The target was a YgjP-like metallopeptidase domain-containing protein from Archaea.

Target sequence: MTPDEVHELVSRWAKELGVYPKRVRFQKMKYKWASASSKGTLTFSVDILELPYEVVEYIVVHELIHIKVGSPRHNRLFRALLSSYIPDWQALQRELMSYSSPGGIQE

Starting binder, a nanobody numbered sequentially along its chain: QVQLVQSGGGLVQAGGSLRLSCAASVRLSSIDDMGWYRQAPGKQRELVADIDRSDSTLYADSGKGRFTISRDNAKNTVYLQMNRLKPEDTAVYYCHAFSERDDEFLAWGQGTQVTVSS

Predicted structure:
């Protein structure tokens, strides 16, 4: 995938979820595939560009839902929204974890 | 793997009632969230109702006041009582269960059609 394709995914899903991220950026990340700041910045690892489209889409939706809920936690509202938009998210999460994650550690 | 077996559903006149059932292959005490989602043709799947292991319920606005979620731990079954049904309630209804505790899992039921005629 290209960064422009990721920007398009973010724009489309942000509109669908009713959220408005202020900035999208890419950087090399050791520990995460992506993050969302309380100020509305979405940061993606450059390594996501090597992933399948459906996995990148899952990452984008996951981070946008954190912005929508206003919490970094995977609470009931987060899970309900994720399950509504990506019913098979567990399979996508499992696929994501099968790639060598940045740093290879989840702690 | 965790199996969710749905029963109930079908065709009903507007203003009528239906009760959906979902039996789990595991004890309900091992499930963090269990509930119902629905999807109409061409629409996004949406939450209808959810109950956690503390009996805390969550209802979507579309069915609030008309739908009641409950559970029977002895039967490992969750129920959705749907009253005063409207044509816009027509959808496939999916039972859902999630846990991240002992054995993380996500399961969906097979889906059941609910059709509300005017």
């Amino acid at each position: 995938m290209t960064p422009d394709e990721v920007h398009e995914l973010v724009s489309r899903w942000a509109k669908e979820l009713g959220v408005y991220p202020k900035r999208v950026r890419f950087q090399k990340m050791k520990y995460k595939w992506a993050s969302a700041s309380s100020k509305g910045t979405l940061t993606f690892s450059v390594d996501i560009l090597e992933l399948p489209y459906e996995v990148v889409e899952y990452i984008v939706v996951h981070e946008l839902i954190h912005i929508k809920v206003g919490s970094p936690r995977h609470n009931r509202l987060f899970r309900a929204l994720l399950s509504s938009y990506i019913p098979d998210w567990q399979a996508l999460q499992r696929e994501l974890m099968s790639y060598s994650s940045p740093g290879g550690i989840q702690e | 793997q965790v199996q969710l077996v749905q029963s109930g559903g079908g065709l009903v006149q507007a203003g009528g009632s239906l009760r959906l059932s979902c039996a789990a292959s595991v004890r309900l005490s091992s499930i963090d969230d269990m509930g119902w989602y629905r999807q109409a043709p061409g629409k996004q799947r949406e939450l209808v109702a959810d109950i956690d292991r503390s009996d805390s319920t969550l209802y979507a606005d579309s069915g609030k006041g008309r739908f009641t979620i409950s559970r029977d731990n002895a039967k490992n079954t969750v129920y959705l009582q749907m009253n005063r049904l409207k044509p816009e309630d027509t959808a496939v209804y999916y039972c859902h269960a999630f846990s991240e505790r002992d054995d993380e899992f996500l399961a969906w039921g097979q889906g059941t059609q609910v059709t509300v005629s005017s």

All structures and outcomes described here were computed, and none was measured in an assay.

## Trial 1: D52E, D55G, F98W and L106A

After D52E and D55G in CDR2 and F98W and L106A in CDR3, the predicted affinity was higher. The starting design had no reliably modelled binding position, but the variant did. Its Glu52 formed salt bridges with the target's Arg76 and Arg79, while Gly55 made no lasting contact. Trp98 lay against the target's Arg79, Leu82 and Trp89, and Ala106 rested on Gln90, hydrogen bonding to it through the backbone. All four changes were kept, although none could be credited individually.

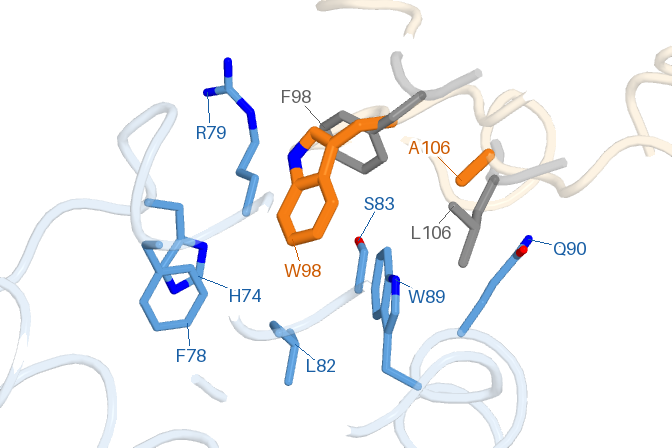
F98W and L106A near the target's Arg79, Leu82, Trp89 and Gln90, with old side chains gray, new ones orange and target residues blue. Dashes in these pictures mark polar contacts in a single prediction; only those that persist from model to model count as bonds in the text.

## Trial 2: T57E

With T57E in CDR2, the complex was predicted to form about as readily. Both threonine and glutamate only grazed the target's Arg76, so the added charge apparently found no partner. A hydrogen bond from the binder's Gln1 to the target's Arg94 was lost, and the change was not adopted.

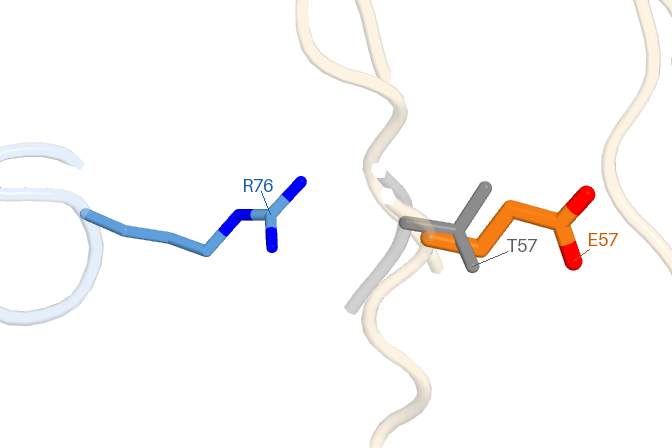
T57E beside the target's Arg76.

## Trial 3: D50N

D50N in CDR2, compared with the best design so far, was predicted to reduce affinity sharply. Asp50 had formed a salt bridge with the target's Arg76, and the variant could not be placed reliably. Asparagine is similar in size but neutral, which suggested that the charge itself mattered.

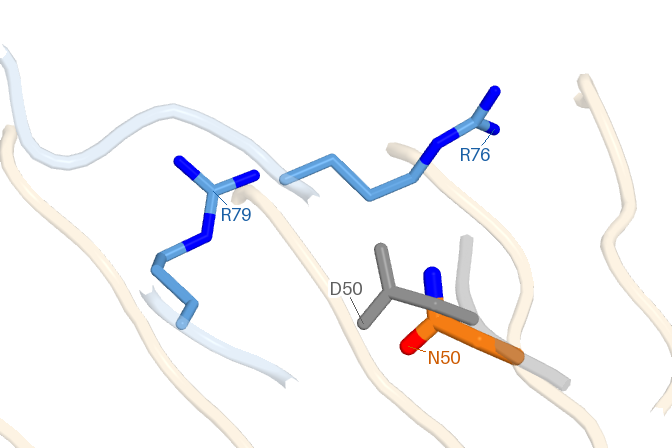
D50N near the target's Arg76 and Arg79.

## Trial 4: D50R

The predicted consequence of D50R was a large loss in complex formation. Again no dependable binding position emerged. Arginine removed the same salt bridge and would have brought a bulky positive group toward the target's Arg76. Asp50 was retained.

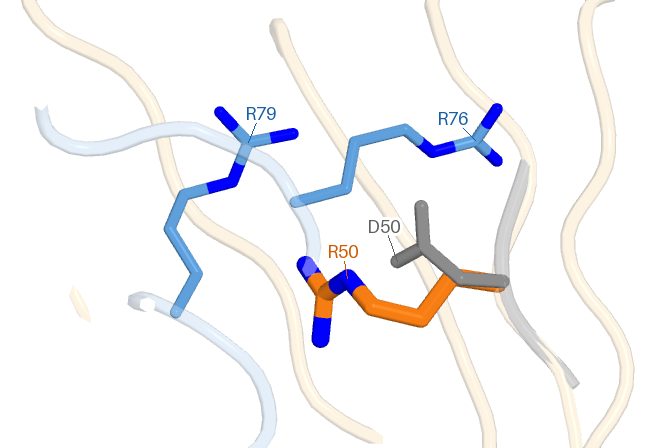
D50R, laid onto the earlier design's pose, near the target's Arg76 and Arg79.

## Trial 5: S56H

The S56H variant, altered in CDR2, was predicted to be a severely impaired binder. Ser56 had hydrogen bonded to the target's Arg76 through both backbone and side chain, whereas the variant had no clear placement. A histidine ring was probably too large to reproduce the close approach of a small hydroxyl, and serine stayed.

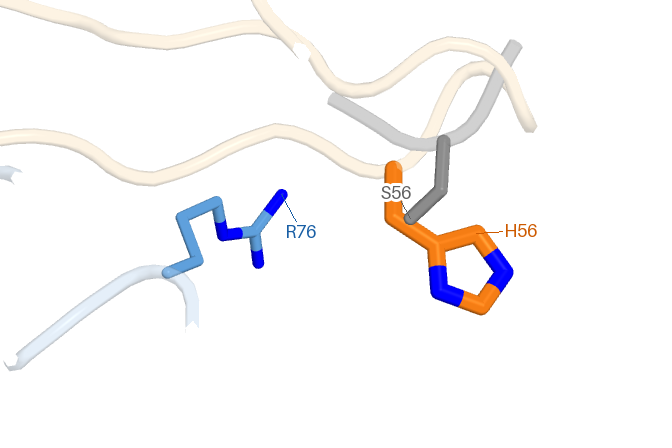
S56H beside the target's Arg76.

## Trial 6: W98Y

Once W98Y was introduced in CDR3, the modelled interaction weakened. Tyrosine still met the target's Arg79 and Trp89 but no longer reached Leu82, suggesting that the smaller ring covered this patch less fully. The binder also lost links from Glu52 to the target's Arg79 and from Gln1 and Asp103 to its Arg94. Trp98 was kept.

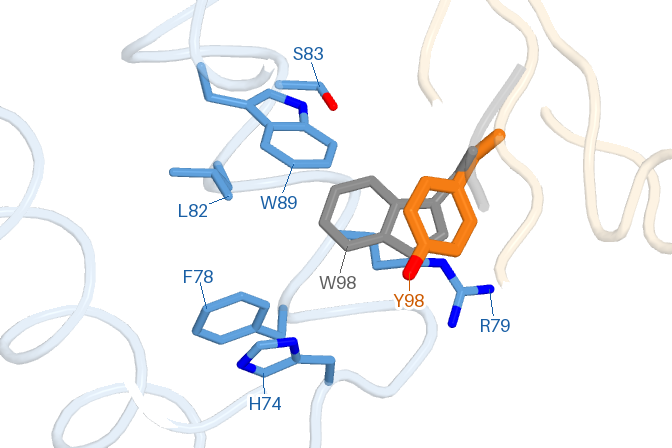
W98Y among the target's Arg79, Leu82 and Trp89.

## Trial 7: F105V

After F105V in CDR3, the computed affinity was higher. Phe105 had made no persistent contact and valine only brushed the target's Gln90, so the benefit appeared indirect, perhaps through a resettling of the loop. The binder's His96 and Glu104 gained hydrogen bonds to the target's Ser83 and His74, respectively, and Glu100 gained a salt bridge with its Arg79. Meanwhile, the binder's Tyr37 and Leu47 left the target's Ala80, and Gln1 left its Arg94. This became the best design so far.

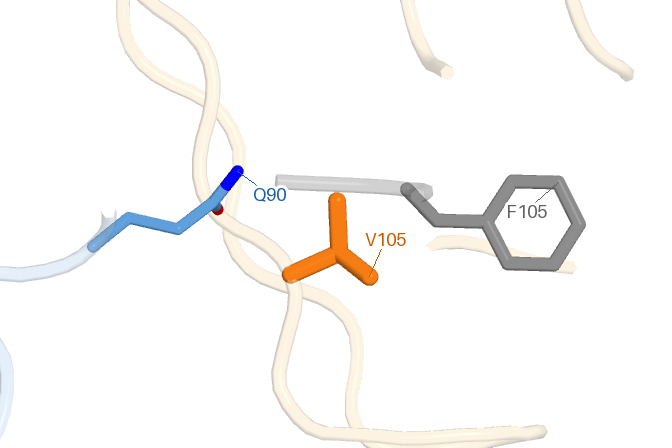
F105V near the target's Gln90, with the old binder laid onto the new pose.

## Trial 8: G55D, W98Y, E100D and E104D

With G55D in CDR2 and W98Y, E100D and E104D in CDR3, the complex was expected to form far less readily. No convincing binding position remained. W98Y had already been unfavorable alone, and the shorter aspartates may have fallen short of the target's Arg79 and His74, which Glu100 and Glu104 had reached. Gly55 had lacked a stable contact. The effects could not be separated, and the set was discarded.

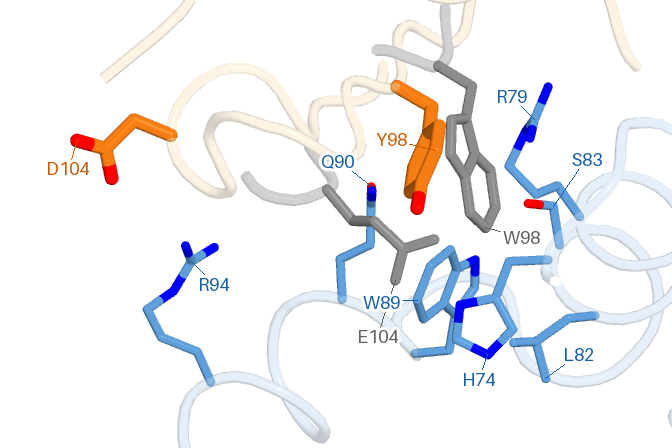
W98Y and E104D near the target's His74, Arg79, Leu82 and Trp89.

## Trial 9: I51L, E52G and E104N

I51L and E52G in CDR2, with E104N in CDR3, were predicted to reduce affinity greatly. Position 51 remained marginal to the target's Arg76. Glycine removed the salt bridges of Glu52 to the target's Arg76 and Arg79, and the binder's Leu58 also came away from Arg76. Asn104 gave up glutamate's hydrogen bond and packing with the target's His74, only skimming Gln90. Losses in either loop could have been responsible, and none of the changes was kept.

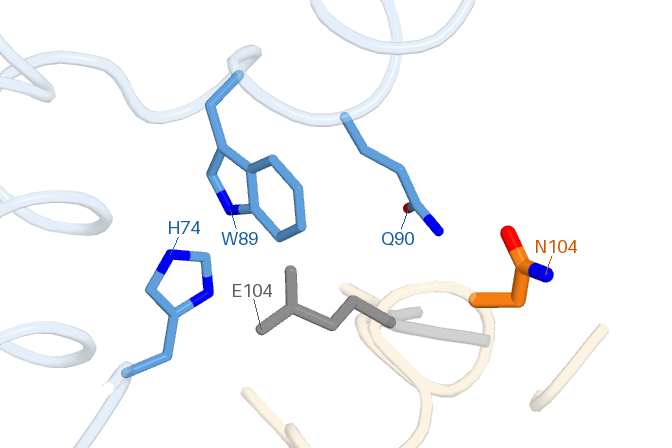
E104N near the target's His74, Trp89 and Gln90.

## Trial 10: E52Q

For E52Q alone, the predicted result was a gain in complex formation. Glutamine still lay against the target's Arg76 but exchanged the salt bridges with Arg76 and Arg79 for a hydrogen bond to Arg76. A neutral polar group evidently sufficed here, although the contacts did not explain why it did better. Gln52 was carried forward.

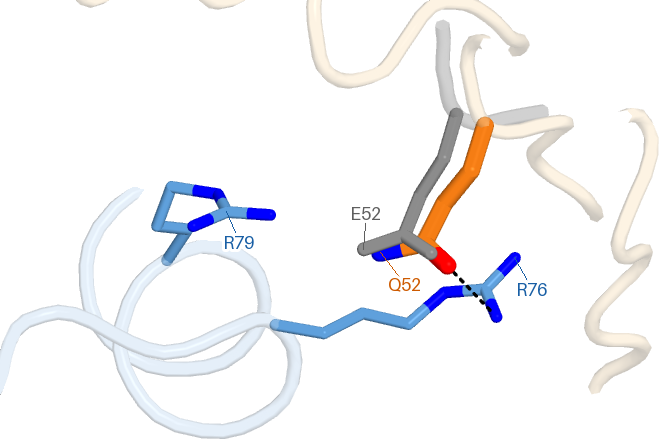
E52Q near the target's Arg76 and Arg79.

## Trial 11: T57E

Made in this newer background, the T57E variant was predicted to be a roughly equivalent binder. As before, either side chain stayed at the fringe of the target's Arg76, and the best design so far stood.

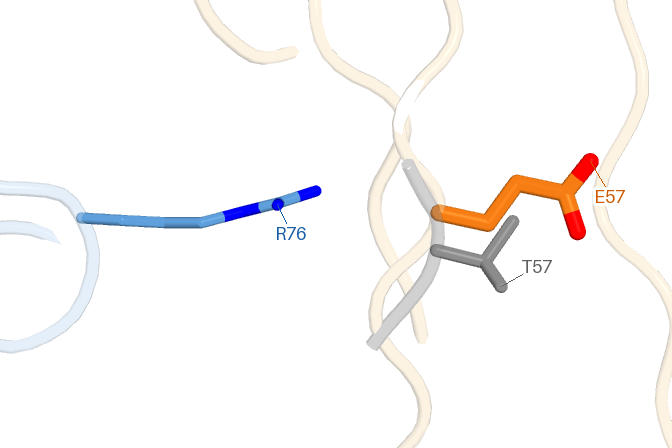
T57E next to the target's Arg76.

## Trial 12: Q52D, H96R and E104N

Once Q52D in CDR2 and H96R and E104N in CDR3 were introduced, the modelled interaction weakened markedly. Asp52 formed a salt bridge with the target's Arg76, and Arg96 preserved a hydrogen bond to its Ser83 while also lying against it. Asn104, however, again lost the target's His74. The binder's Leu58 left the target's Arg76, while Leu47 regained its Ala80. E104N had now featured in two large losses, making it a suspect, though it was never isolated. The set was dropped.

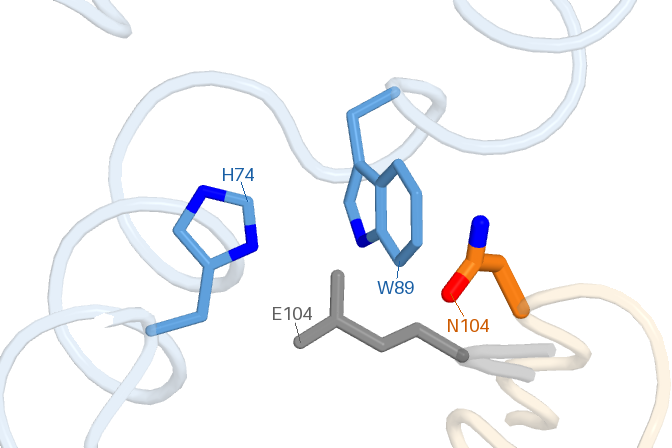
E104N near the target's His74 and Trp89.

## Trial 13: R53T

After R53T in CDR2, the predicted affinity was about the same. Neither residue engaged the target consistently, which probably explained the tolerance. The binder's Trp98 regained contact with the target's Leu82 without evident benefit, and Arg53 remained.

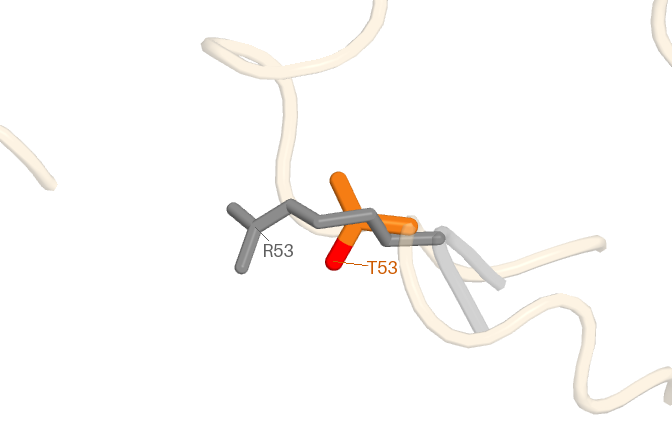
R53T, with no target residue close enough to be drawn.

## Trial 14: T57E, L58M and E100N

With T57E and L58M in CDR2 and E100N in CDR3, the complex was predicted to form more readily. Glu57 remained peripheral, Met58 lay against the target's Arg76 as leucine had, and Asn100 gave up the salt bridge to its Arg79. Since T57E alone had made little difference, the gain probably involved the other changes. Flexible methionine may have fitted the arginine better, but the contacts did not settle the matter. All three were carried forward.

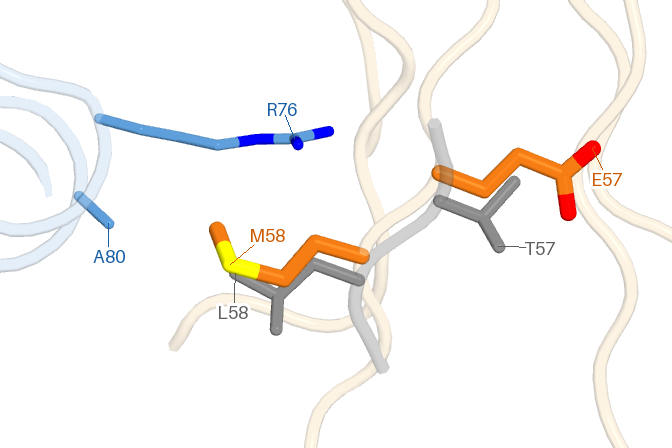
L58M and T57E near the target's Arg76 and Ala80.

## Trial 15: Q52D

Q52D, compared with the best design so far, was predicted to leave affinity essentially preserved. Aspartate replaced glutamine's hydrogen bond to the target's Arg76 with a salt bridge, and the binder's Asp33 also paired with that arginine. As with glutamate, a negative charge at position 52 offered no advantage, and Gln52 stayed.

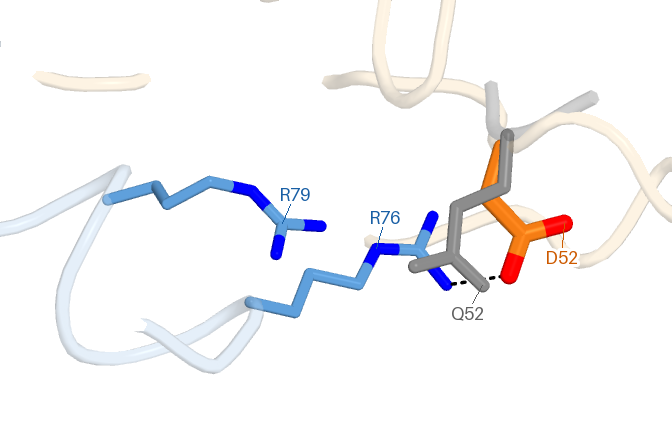
Q52D near the target's Arg76 and Arg79.

## Trial 16: W98L

For W98L in CDR3, the computed outcome was a large loss in complex formation. Trp98 had rested against the target's Arg79 and Trp89, whereas the variant could not be positioned with confidence. Together with the milder decline for tyrosine, this suggested a need for a broad aromatic surface, which can stack with both arginine and tryptophan. The change was rejected.

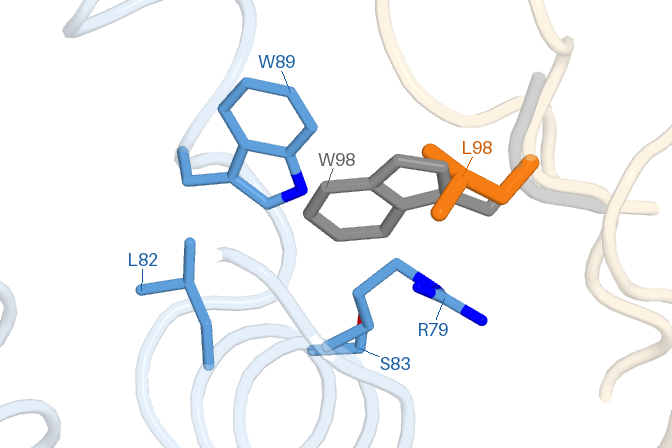
W98L, laid onto the earlier design's pose, among the target's Arg79, Leu82 and Trp89.

## Trial 17: H96L

The H96L variant, also altered in CDR3, was predicted to be a greatly impaired binder. His96 had hydrogen bonded to the target's Ser83, which a leucine side chain cannot do, and no reliable placement remained. That bond may have mattered, although arginine had preserved it in an unfavorable combination. Histidine was retained.

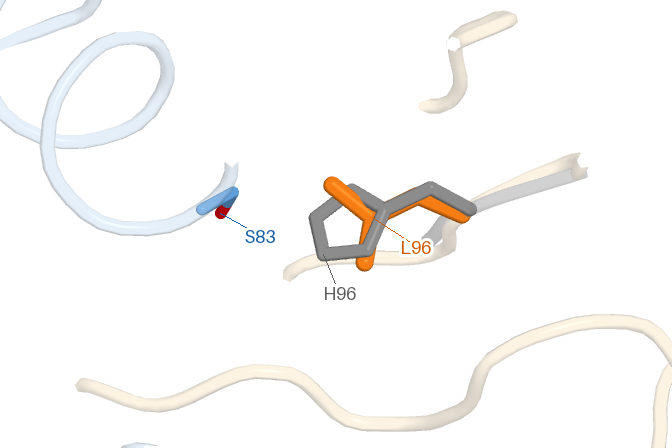
H96L, laid onto the earlier design's pose, beside the target's Ser83.

## Trial 18: A106N

Once A106N was introduced in CDR3, the predicted interaction weakened substantially. Asparagine kept alanine's contact with the target's Trp89 and the backbone hydrogen bond to its Gln90, adding packing against Gln90 and a hydrogen bond to the backbone of Pro87. These contacts did not explain the decline, though crowding or the cost of burying an amide might have contributed. Ala106 stayed.

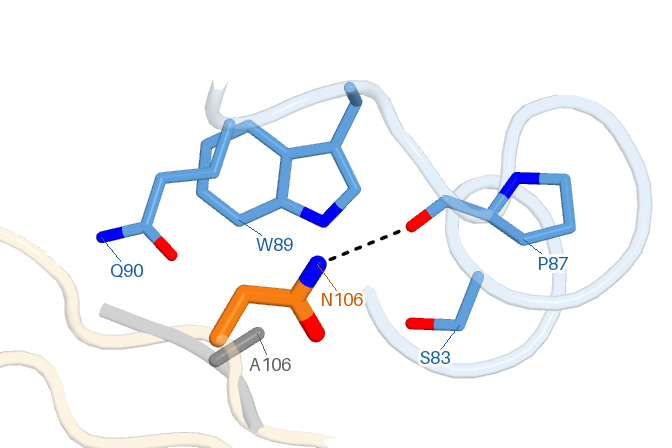
A106N near the target's Pro87, Trp89 and Gln90.

## The resulting design and the target's preferences

The best design overall came from trial 14 and carried D52Q, D55G, T57E, L58M, F98W, E100N, F105V and L106A. It was predicted to bind far better than the start, with moderate confidence in the modelled interface.

Final sequence: QVQLVQSGGGLVQAGGSLRLSCAASVRLSSIDDMGWYRQAPGKQRELVADIQRSGSEMYADSGKGRFTISRDNAKNTVYLQMNRLKPEDTAVYYCHAWSNRDDEVAAWGQGTQVTVSS

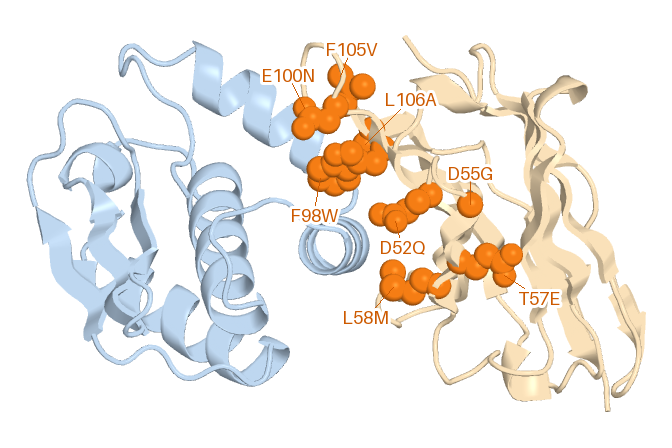
The whole final complex, with the target pale blue, the binder pale orange and side chains that differ from the start as orange spheres.

The predictions favored surrounding the target's helical Arg76 with complementary CDR2 side chains: a negative charge at position 50, a small hydroxyl at 56, a polar group such as glutamine or aspartate at 52, and a nonpolar chain at 58. In CDR3, they favored tryptophan at 98 against the target's Arg79 and Trp89, histidine at 96 toward Ser83, and small alanine at 106 beside Trp89 and Gln90. Valine was preferred to phenylalanine at 105 and, less certainly, glutamate was preferred at 104, facing the target's His74.

Other contacts were modelled but not tested. The binder's Asp33 paired with the target's Arg79, and framework residues Tyr37, Gln44, Arg45 and Trp108 covered the target's Ser83, Ser84, Tyr85 and Pro87.

The predictions argued against neutralizing or reversing the binder's charge at 50, enlarging 56 or 106, shrinking 98, or placing a nonpolar residue at 96. Positions 53 and 57 tolerated the substitutions tried, and additional salt bridges or hydrogen bonds did not by themselves bring higher predicted affinity.